The target was a BcpO-related WXXGXW repeat protein from Pseudomonadota. Its binding site lay across strands rich in tyrosine and tryptophan and their adjoining loops, with several arginines among the aromatic side chains.

Target sequence: MRIQIAIGALTLAAAAALAPRASEARVYVNVDIAPPPPRVVVVPDPRPGYEWAPGYWYWNGAYHRHYWHDGYWIRARAGHHWVGAHWEPYGPRWRYVPGYWQ

Starting design, a 67-residue minibinder with three helices: GLDDFDPADVAYLEALSRDELLGQRRMYVRARRQHAESGYDIEYEREYDEEMAVEIALIEAILAARA

Backbone model:
């Protein structure tokens, strides 16, 4: 594939149709320290048109520790559900996963 | 004025007590600060930050109207 060769990265001529892989250039936060357990927080009464985004731990690089992000209301999207932000094991480290609609 | 806001949001928030409104405002103010402190994906989450700012503005408008 001439396009694949000409670009200097694995073009990725077939992978040009696979542009989603290029979107992985986004910076991810990886830390050595496991997050604490999620805090147990009372979920507020339902709000019409909204979904509760649960609280989560985030990494504060300035203080080198996890800080708690409180939950909040996020506008619901019909046919979708909010997946709250969380941490996943990533080899010997932990990777932050931002919230997203599935 | 309140007619610039989503009517369902206005109806919901106007039914809240002053303490409940202040609690919700505090929730959004704190969430916005926590997002900014995290530094993650600010571009990706800009839409949510703007929605929180709208909610804060609506709460403040309702509190001002009650004063």
């Amino acid at each position: 594939m001439r396009i694949q060769i000409a670009i200097g990265a694995l073009t990725l001529a077939a992978a040009a149709a696979l542009a989603p892989r290029a979107s992985e250039a986004r910076v991810y936060v990886n830390v050595d320290i496991a997050p604490p357990p999620p805090r147990v927080v009372v979920v507020p009464d339902p709000r019409p048109g909204y979904e509760w985004a649960p609280g989560y731990w985030y990494w504060n690089g300035a203080y080198h520790r996890h800080y708690w992000h409180d939950g909040y209301w996020i506008r619901a999207r019909a046919g979708h559900h909010w997946v709250g932000a969380h941490w996943e094991p990533y080899g010997p480290r932990w990777r932050y996963v931002p919230g997203y609609w599935q | 004025g309140l007619d610039d806001f989503d009517p369902a949001d206005v109806a919901y928030l106007e039914a809240l007590s002053r303490d409940e409104l202040l609690g919700q405002r505090r929730m959004y103010v704190r969430a916005r600060r926590q997002h900014a402190e995290s530094g993650y994906d600010i571009e990706y989450e800009r839409e949510y930050d703007e929605e929180m700012a709208v909610e804060i503005a609506l709460i403040e408008a309702i509190l001002a109207a009650r004063a």

In the starting complex, the binder's second helix ran along target Tyr58 and the stretch from Trp68 to Trp73, while acidic side chains from the first and third helices met target Arg47, Arg75 and Arg77. Each candidate was made from the best design so far, called the parent, and compared with it. All structures and changes in binding were computed, not measured.

The first candidate, carrying Gln24Tyr and Tyr48Leu, was predicted to bind more tightly than the starting design. In the second helix, binder Gln24 had only grazed target Arg47 and Trp73, whereas tyrosine lay against both, offering a flat ring to a guanidinium group and an indole. In the third helix, binder Leu48 gave up a hydrogen bond to target Trp101 but kept contact with Ile74 and Trp82 and added Tyr72. Binder Tyr28 also gained a hydrogen bond to the backbone of target Trp73. Better packing was a plausible cause, although neither substitution could be credited alone. Both were carried forward.

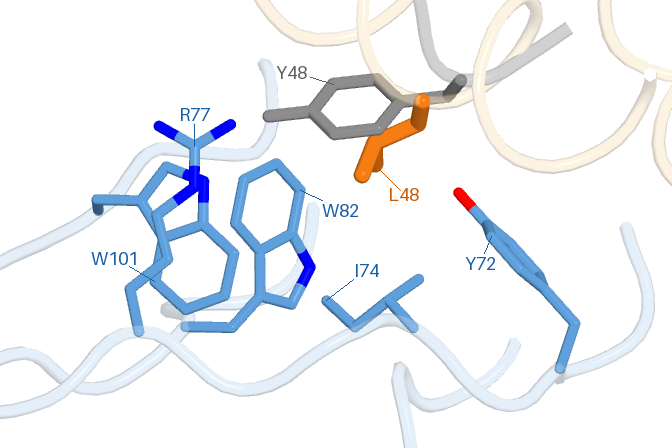
Tyr48Leu is shown with target Tyr72, Ile74, Arg77, Trp82 and Trp101, with the old side chain in gray, the new one in orange and target residues in blue. Each close-up shows one of several predicted models, with close polar atoms joined by dashes; the description keeps to bonds found in a majority of the models.

For Gln34Arg with Leu48Val, the computed change in binding was a large decrease. Binder Gln34, in the second helix, had hydrogen-bonded to the side chain and backbone of target Asp70. Arginine formed no salt bridge there, instead bonding to the backbone of target Trp68 and resting against Tyr58 and His69. The shorter Val48 lost target Ile74 and Trp82 and scarcely reached Tyr72. The binder shifted on the target, perhaps because both anchoring points had changed, and the parent was retained.

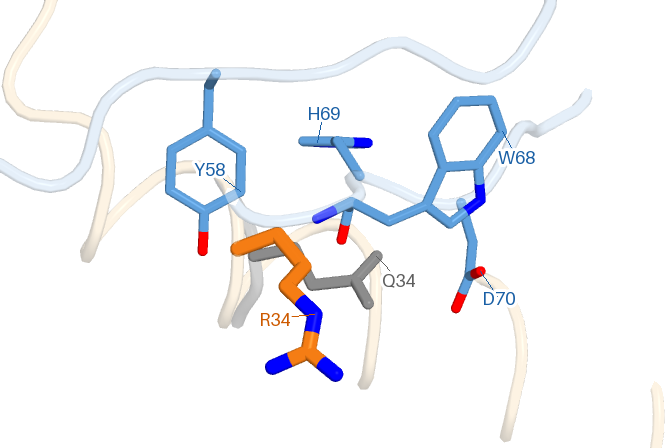
Gln34Arg is shown with target Tyr58, Trp68, His69 and Asp70.

Ile42Leu with Glu55Gln appeared neutral for predicted binding. Either side chain at binder loop position 42 touched target Pro98. In the third helix, Gln55 kept the hydrogen bond to target Tyr50 and replaced the salt bridge to Arg47 with a hydrogen bond, suggesting that a neutral group of equal reach could serve. Neither substitution was adopted.

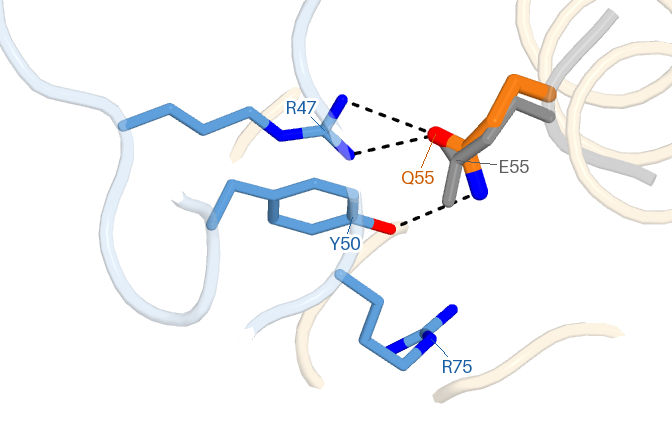
Glu55Gln is shown with target Arg47, Tyr50 and Arg75.

The candidate with Tyr28Leu and Glu45Met was predicted to be a severely impaired binder. From the second helix, binder Tyr28 had hydrogen-bonded to target Arg47 and the backbone of Trp73. Leucine, shorter and without a hydroxyl, made no lasting contact. Position 45, in the third helix, only brushed the target with either side chain. The binder moved, and its Tyr12, Tyr24 and Met27 lost packing contacts. Removal of the tyrosine was the likelier cause, though it was not tested alone, and the pair was discarded.

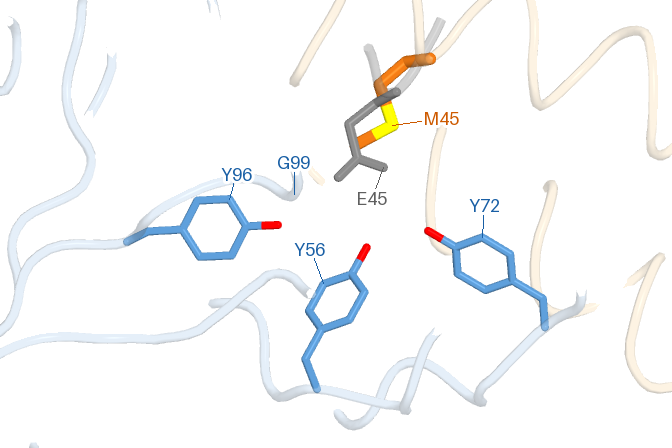
Glu45Met is shown with target Tyr56, Tyr72, Tyr96 and Gly99.

Glu51Arg, in the third helix, weakened predicted affinity. The glutamate had formed a salt bridge with target Arg77, whereas the arginine lay against target Arg75, bringing like charges together. Trading attraction for repulsion in this basic patch probably accounted for the result, and the parent kept Glu51.

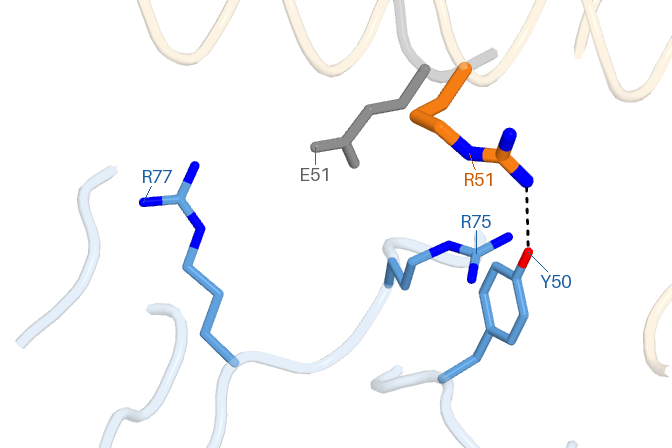
Glu51Arg is shown with target Tyr50, Arg75 and Arg77.

The modeled complex suggested that Met52Phe tightened binding relative to the parent. Both side chains reached from the third helix to target Tyr72, but a rigid phenyl ring may have matched that aromatic surface better than a flexible thioether. Binder Gln34 gained a hydrogen bond to target His69, and binder Glu51 exchanged its salt bridge with target Arg77 for a hydrogen bond to the Arg75 backbone. This candidate became the parent.

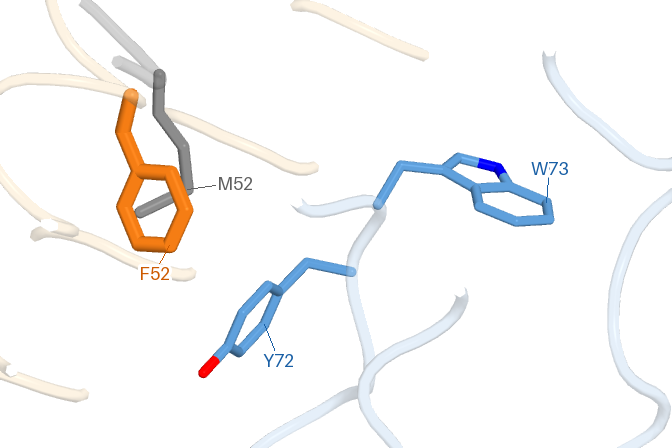
Met52Phe is shown with target Tyr72 and Trp73.

The Ala31Asn and Tyr44Gln candidate was expected to bind less tightly than its parent. Binder Ala31, in the second helix, had lightly touched target His69 and Tyr72, and asparagine skimmed that whole segment without forming a hydrogen bond. In the third helix, binder position 44 moved from target Tyr100 to Trp82. Binder Met27, Tyr28 and Gln34 all lost contacts, possibly because a larger residue at 31 disturbed the seating of their helix. The two effects could not be separated, and neither substitution was kept.

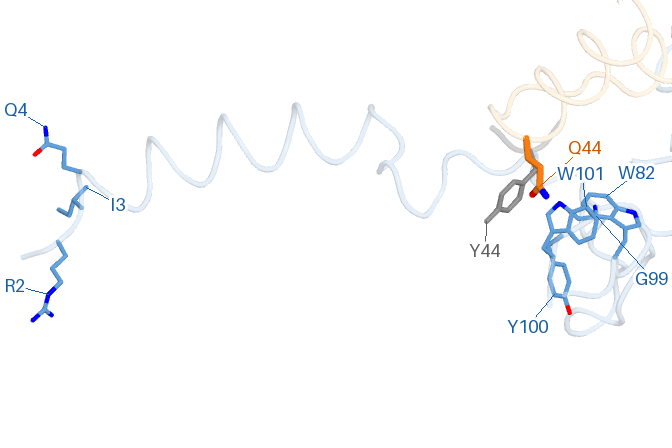
Tyr44Gln is shown with target residues including Trp82, Gly99, Tyr100 and Trp101.

Glu37Tyr with Phe52Gly produced a decrease in computed binding. In the second helix, binder Glu37 had touched and hydrogen-bonded to target Tyr58, whereas tyrosine bonded only through its own backbone, to target Asn60. Glycine at 52 left no side chain to cover target Tyr72, and binder His35 lost its hold on target His69 and Tyr72. New contacts from binder Tyr28 and Ala31 apparently did not compensate, and the parent stood.

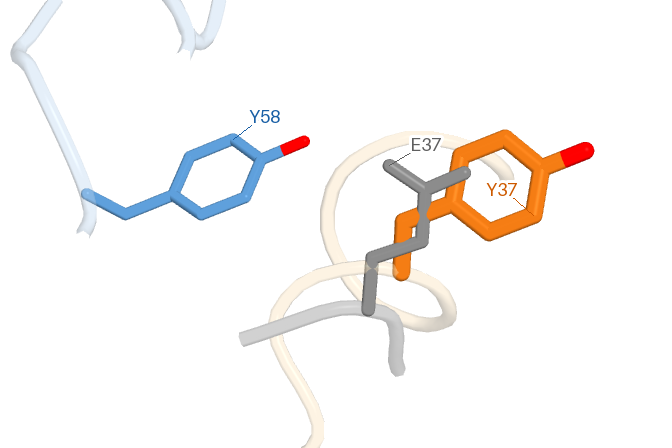
Glu37Tyr is shown with target Tyr58.

Ala31Ile with Gln34Phe seemed to hurt binding in the prediction. Binder Ile31 pressed against target His69, Asp70 and Tyr72, making more contact than alanine had. Binder Phe34 lay against target Tyr58 and His69 but could not reproduce the glutamine's hydrogen bonds to Trp68, His69 and Asp70, and the binder shifted. Nonpolar bulk was probably a poor replacement for those bonds, and the candidate was set aside.

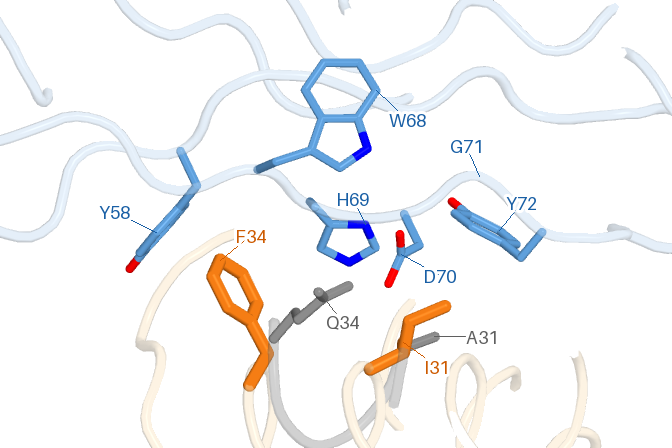
Gln34Phe and Ala31Ile are shown with target Tyr58, Trp68, His69, Asp70, Gly71 and Tyr72.

For Phe52Tyr, the computed verdict was a greatly impaired binder. The ring still met target Tyr72, but binder Tyr28 and Glu51 lost their hydrogen bonds to the backbones of target Trp73 and Arg75, respectively. The added hydroxyl may have been costly to bury or difficult to fit, although the contacts did not fully explain so large an effect. Phe52 was retained.

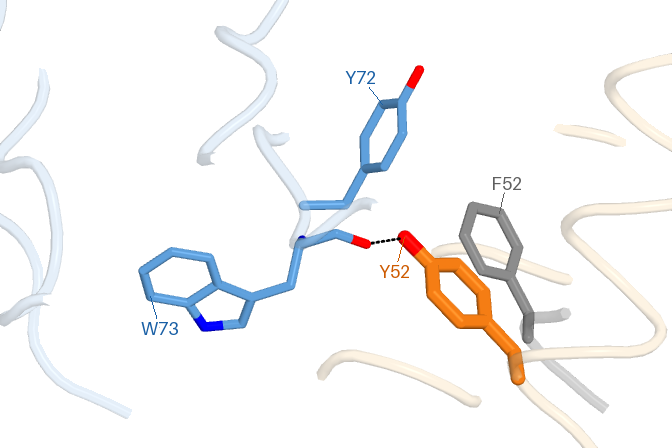
Phe52Tyr is shown with target Tyr72 and Trp73.

Arg30Glu left predicted affinity about where it was. This substitution in the second helix replaced a salt bridge to target Asp70 with a close pair of negative charges. The contacts did not explain the tolerance, though water can screen charges at the edge of an interface. The parent kept Arg30.

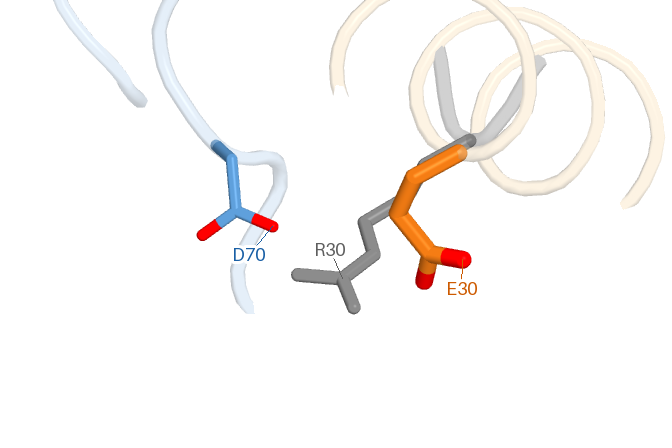
Arg30Glu is shown with target Asp70.

Modeling indicated that Tyr28Arg with Arg30Lys greatly loosened binding. Binder Lys30 preserved the salt bridge to target Asp70. Binder Arg28 touched target Trp73, but it lost the tyrosine's hydrogen bonds and placed a positive charge beside target Arg47. The neighboring binder Met27 came away from target Trp52, Tyr72 and Trp73. Because position 30 had tolerated even charge reversal, position 28 was the more probable source of the loss. Neither substitution was carried forward.

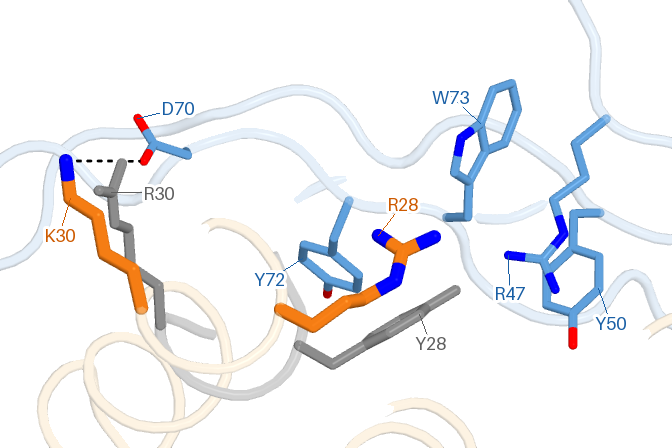
Tyr28Arg and Arg30Lys are shown with target Arg47, Tyr50, Asp70, Tyr72 and Trp73.

The Val54Ala and Ala61Arg candidate was expected to bind more tightly than the parent. Neither position in the third helix made sustained contact with the target before or after, so direct contacts did not explain the gain. The interface changed near the binder's N terminus, where Phe5 settled against target Arg75 and Leu13 against target Arg47. Meanwhile, binder Asp6 lost its salt bridge to target Arg75, and binder Asp9 its polar links to target Arg47 and Tyr50. An indirect effect on the arrangement of the helices was possible. Both substitutions passed into the new parent.

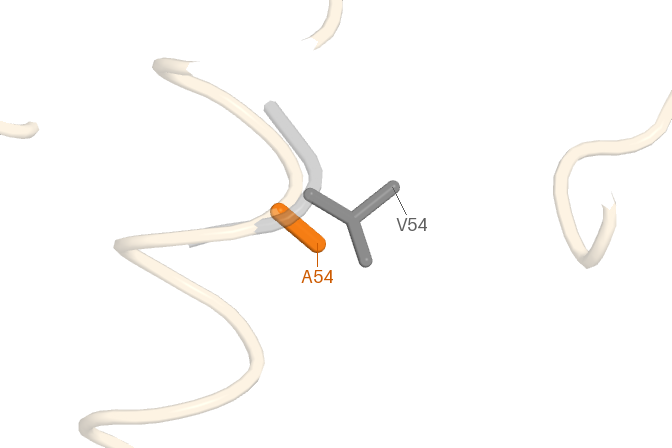
Val54Ala is shown, with no target residue near enough to be drawn.

With Leu13Glu and Phe52Met, computed binding fell sharply. In the first helix, binder Glu13 replaced the leucine's packing against target Arg47 with a salt bridge, while nearby binder Asp9 and Tyr12 lost their packing against target Tyr50 and Arg47. Binder Met52 only grazed target Tyr72. The result agreed with the earlier preference for phenylalanine at 52, but the share due to Glu13 remained unknown. The parent was unchanged.

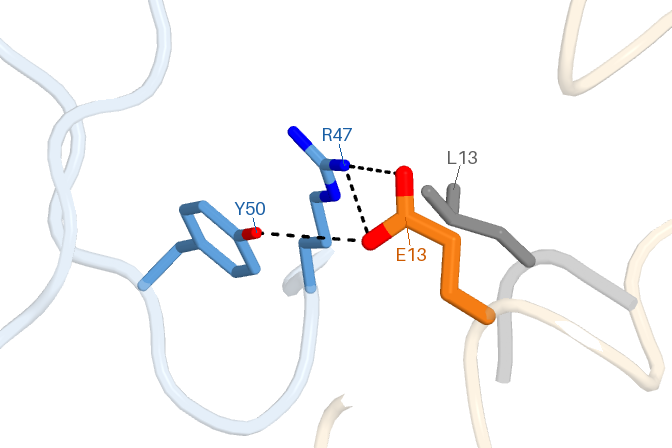
Leu13Glu is shown with target Arg47 and Tyr50.

Ile42Trp appeared to make little difference to predicted binding. In this parent, the loop isoleucine had only glancing contact with target Arg26 and Val27, and tryptophan found no stable partner. The larger ring apparently had little to offer at this peripheral position and was not adopted.

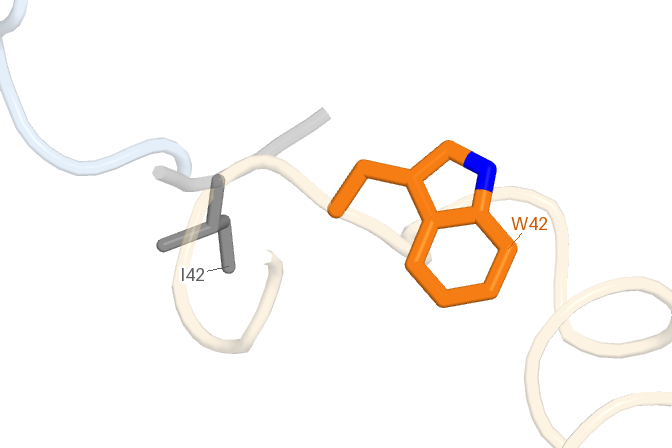
Ile42Trp is shown with the old binder laid onto the new pose and no target residue near enough to be drawn.

The candidate with Ala31Ser and Glu55Asp was predicted to be a poorer binder. Binder Ser31 lost the backbone hydrogen bond that alanine had made to target His69 in this parent. Binder Asp55 kept the salt bridge to target Arg47 and the hydrogen bond to Tyr50, but the shorter side chain no longer lay against that tyrosine. Either loss could have contributed, and the parent was retained.

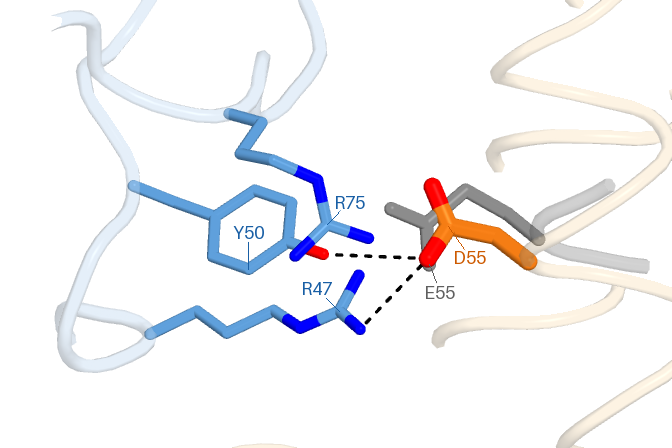
Glu55Asp is shown with target Arg47, Tyr50 and Arg75.

The best design overall combined Gln24Tyr, Tyr48Leu, Met52Phe, Val54Ala and Ala61Arg. It was predicted to bind far better than the starting design, and its interface was modeled with confidence.

Final sequence: GLDDFDPADVAYLEALSRDELLGYRRMYVRARRQHAESGYDIEYERELDEEFAAEIALIERILAARA

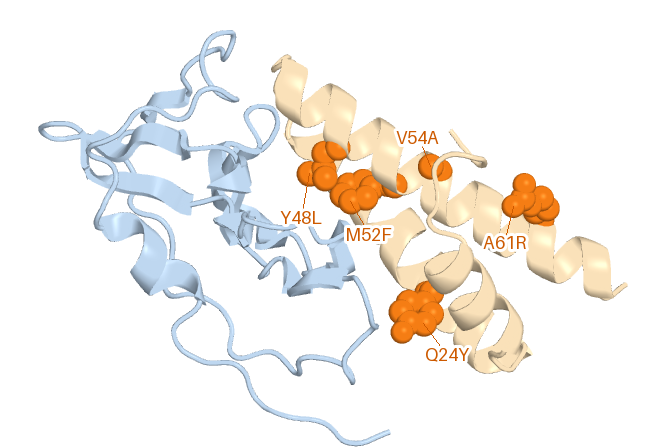
The whole final complex is shown with the target in pale blue, the binder in pale orange and the side chains that differ from the start as orange spheres.

Taken together, the predictions favored a binder that covered target Tyr72 and Trp73 with closely fitting aromatic and aliphatic side chains and hydrogen-bonded to the nearby backbone. The clearest preference was for phenylalanine at binder position 52, which outperformed both methionine and tyrosine in single substitutions. Evidence from paired substitutions supported binder Tyr24 against target Arg47 and Trp73, binder Tyr28 hydrogen-bonding to the same pair, and leucine at 48. It also supported a small alanine at 31 and a glutamine at 34 to bond with the target segment from Trp68 to Asp70. Facing the target's arginines, the predictions favored glutamate over arginine at 51, and a polar side chain with the reach of glutamate or glutamine at 55. Binder Ala54 and Arg61 were favored as a pair despite lying outside the interface, while positions 30 and 42 tolerated very different side chains. The changes to avoid, on these predictions, were positive charge beside target Arg47 or Arg75, a hydroxyl on the ring at binder position 52, and combinations that removed Tyr28 or Gln34, enlarged Ala31, or shortened the side chains at 48, 52 or 55.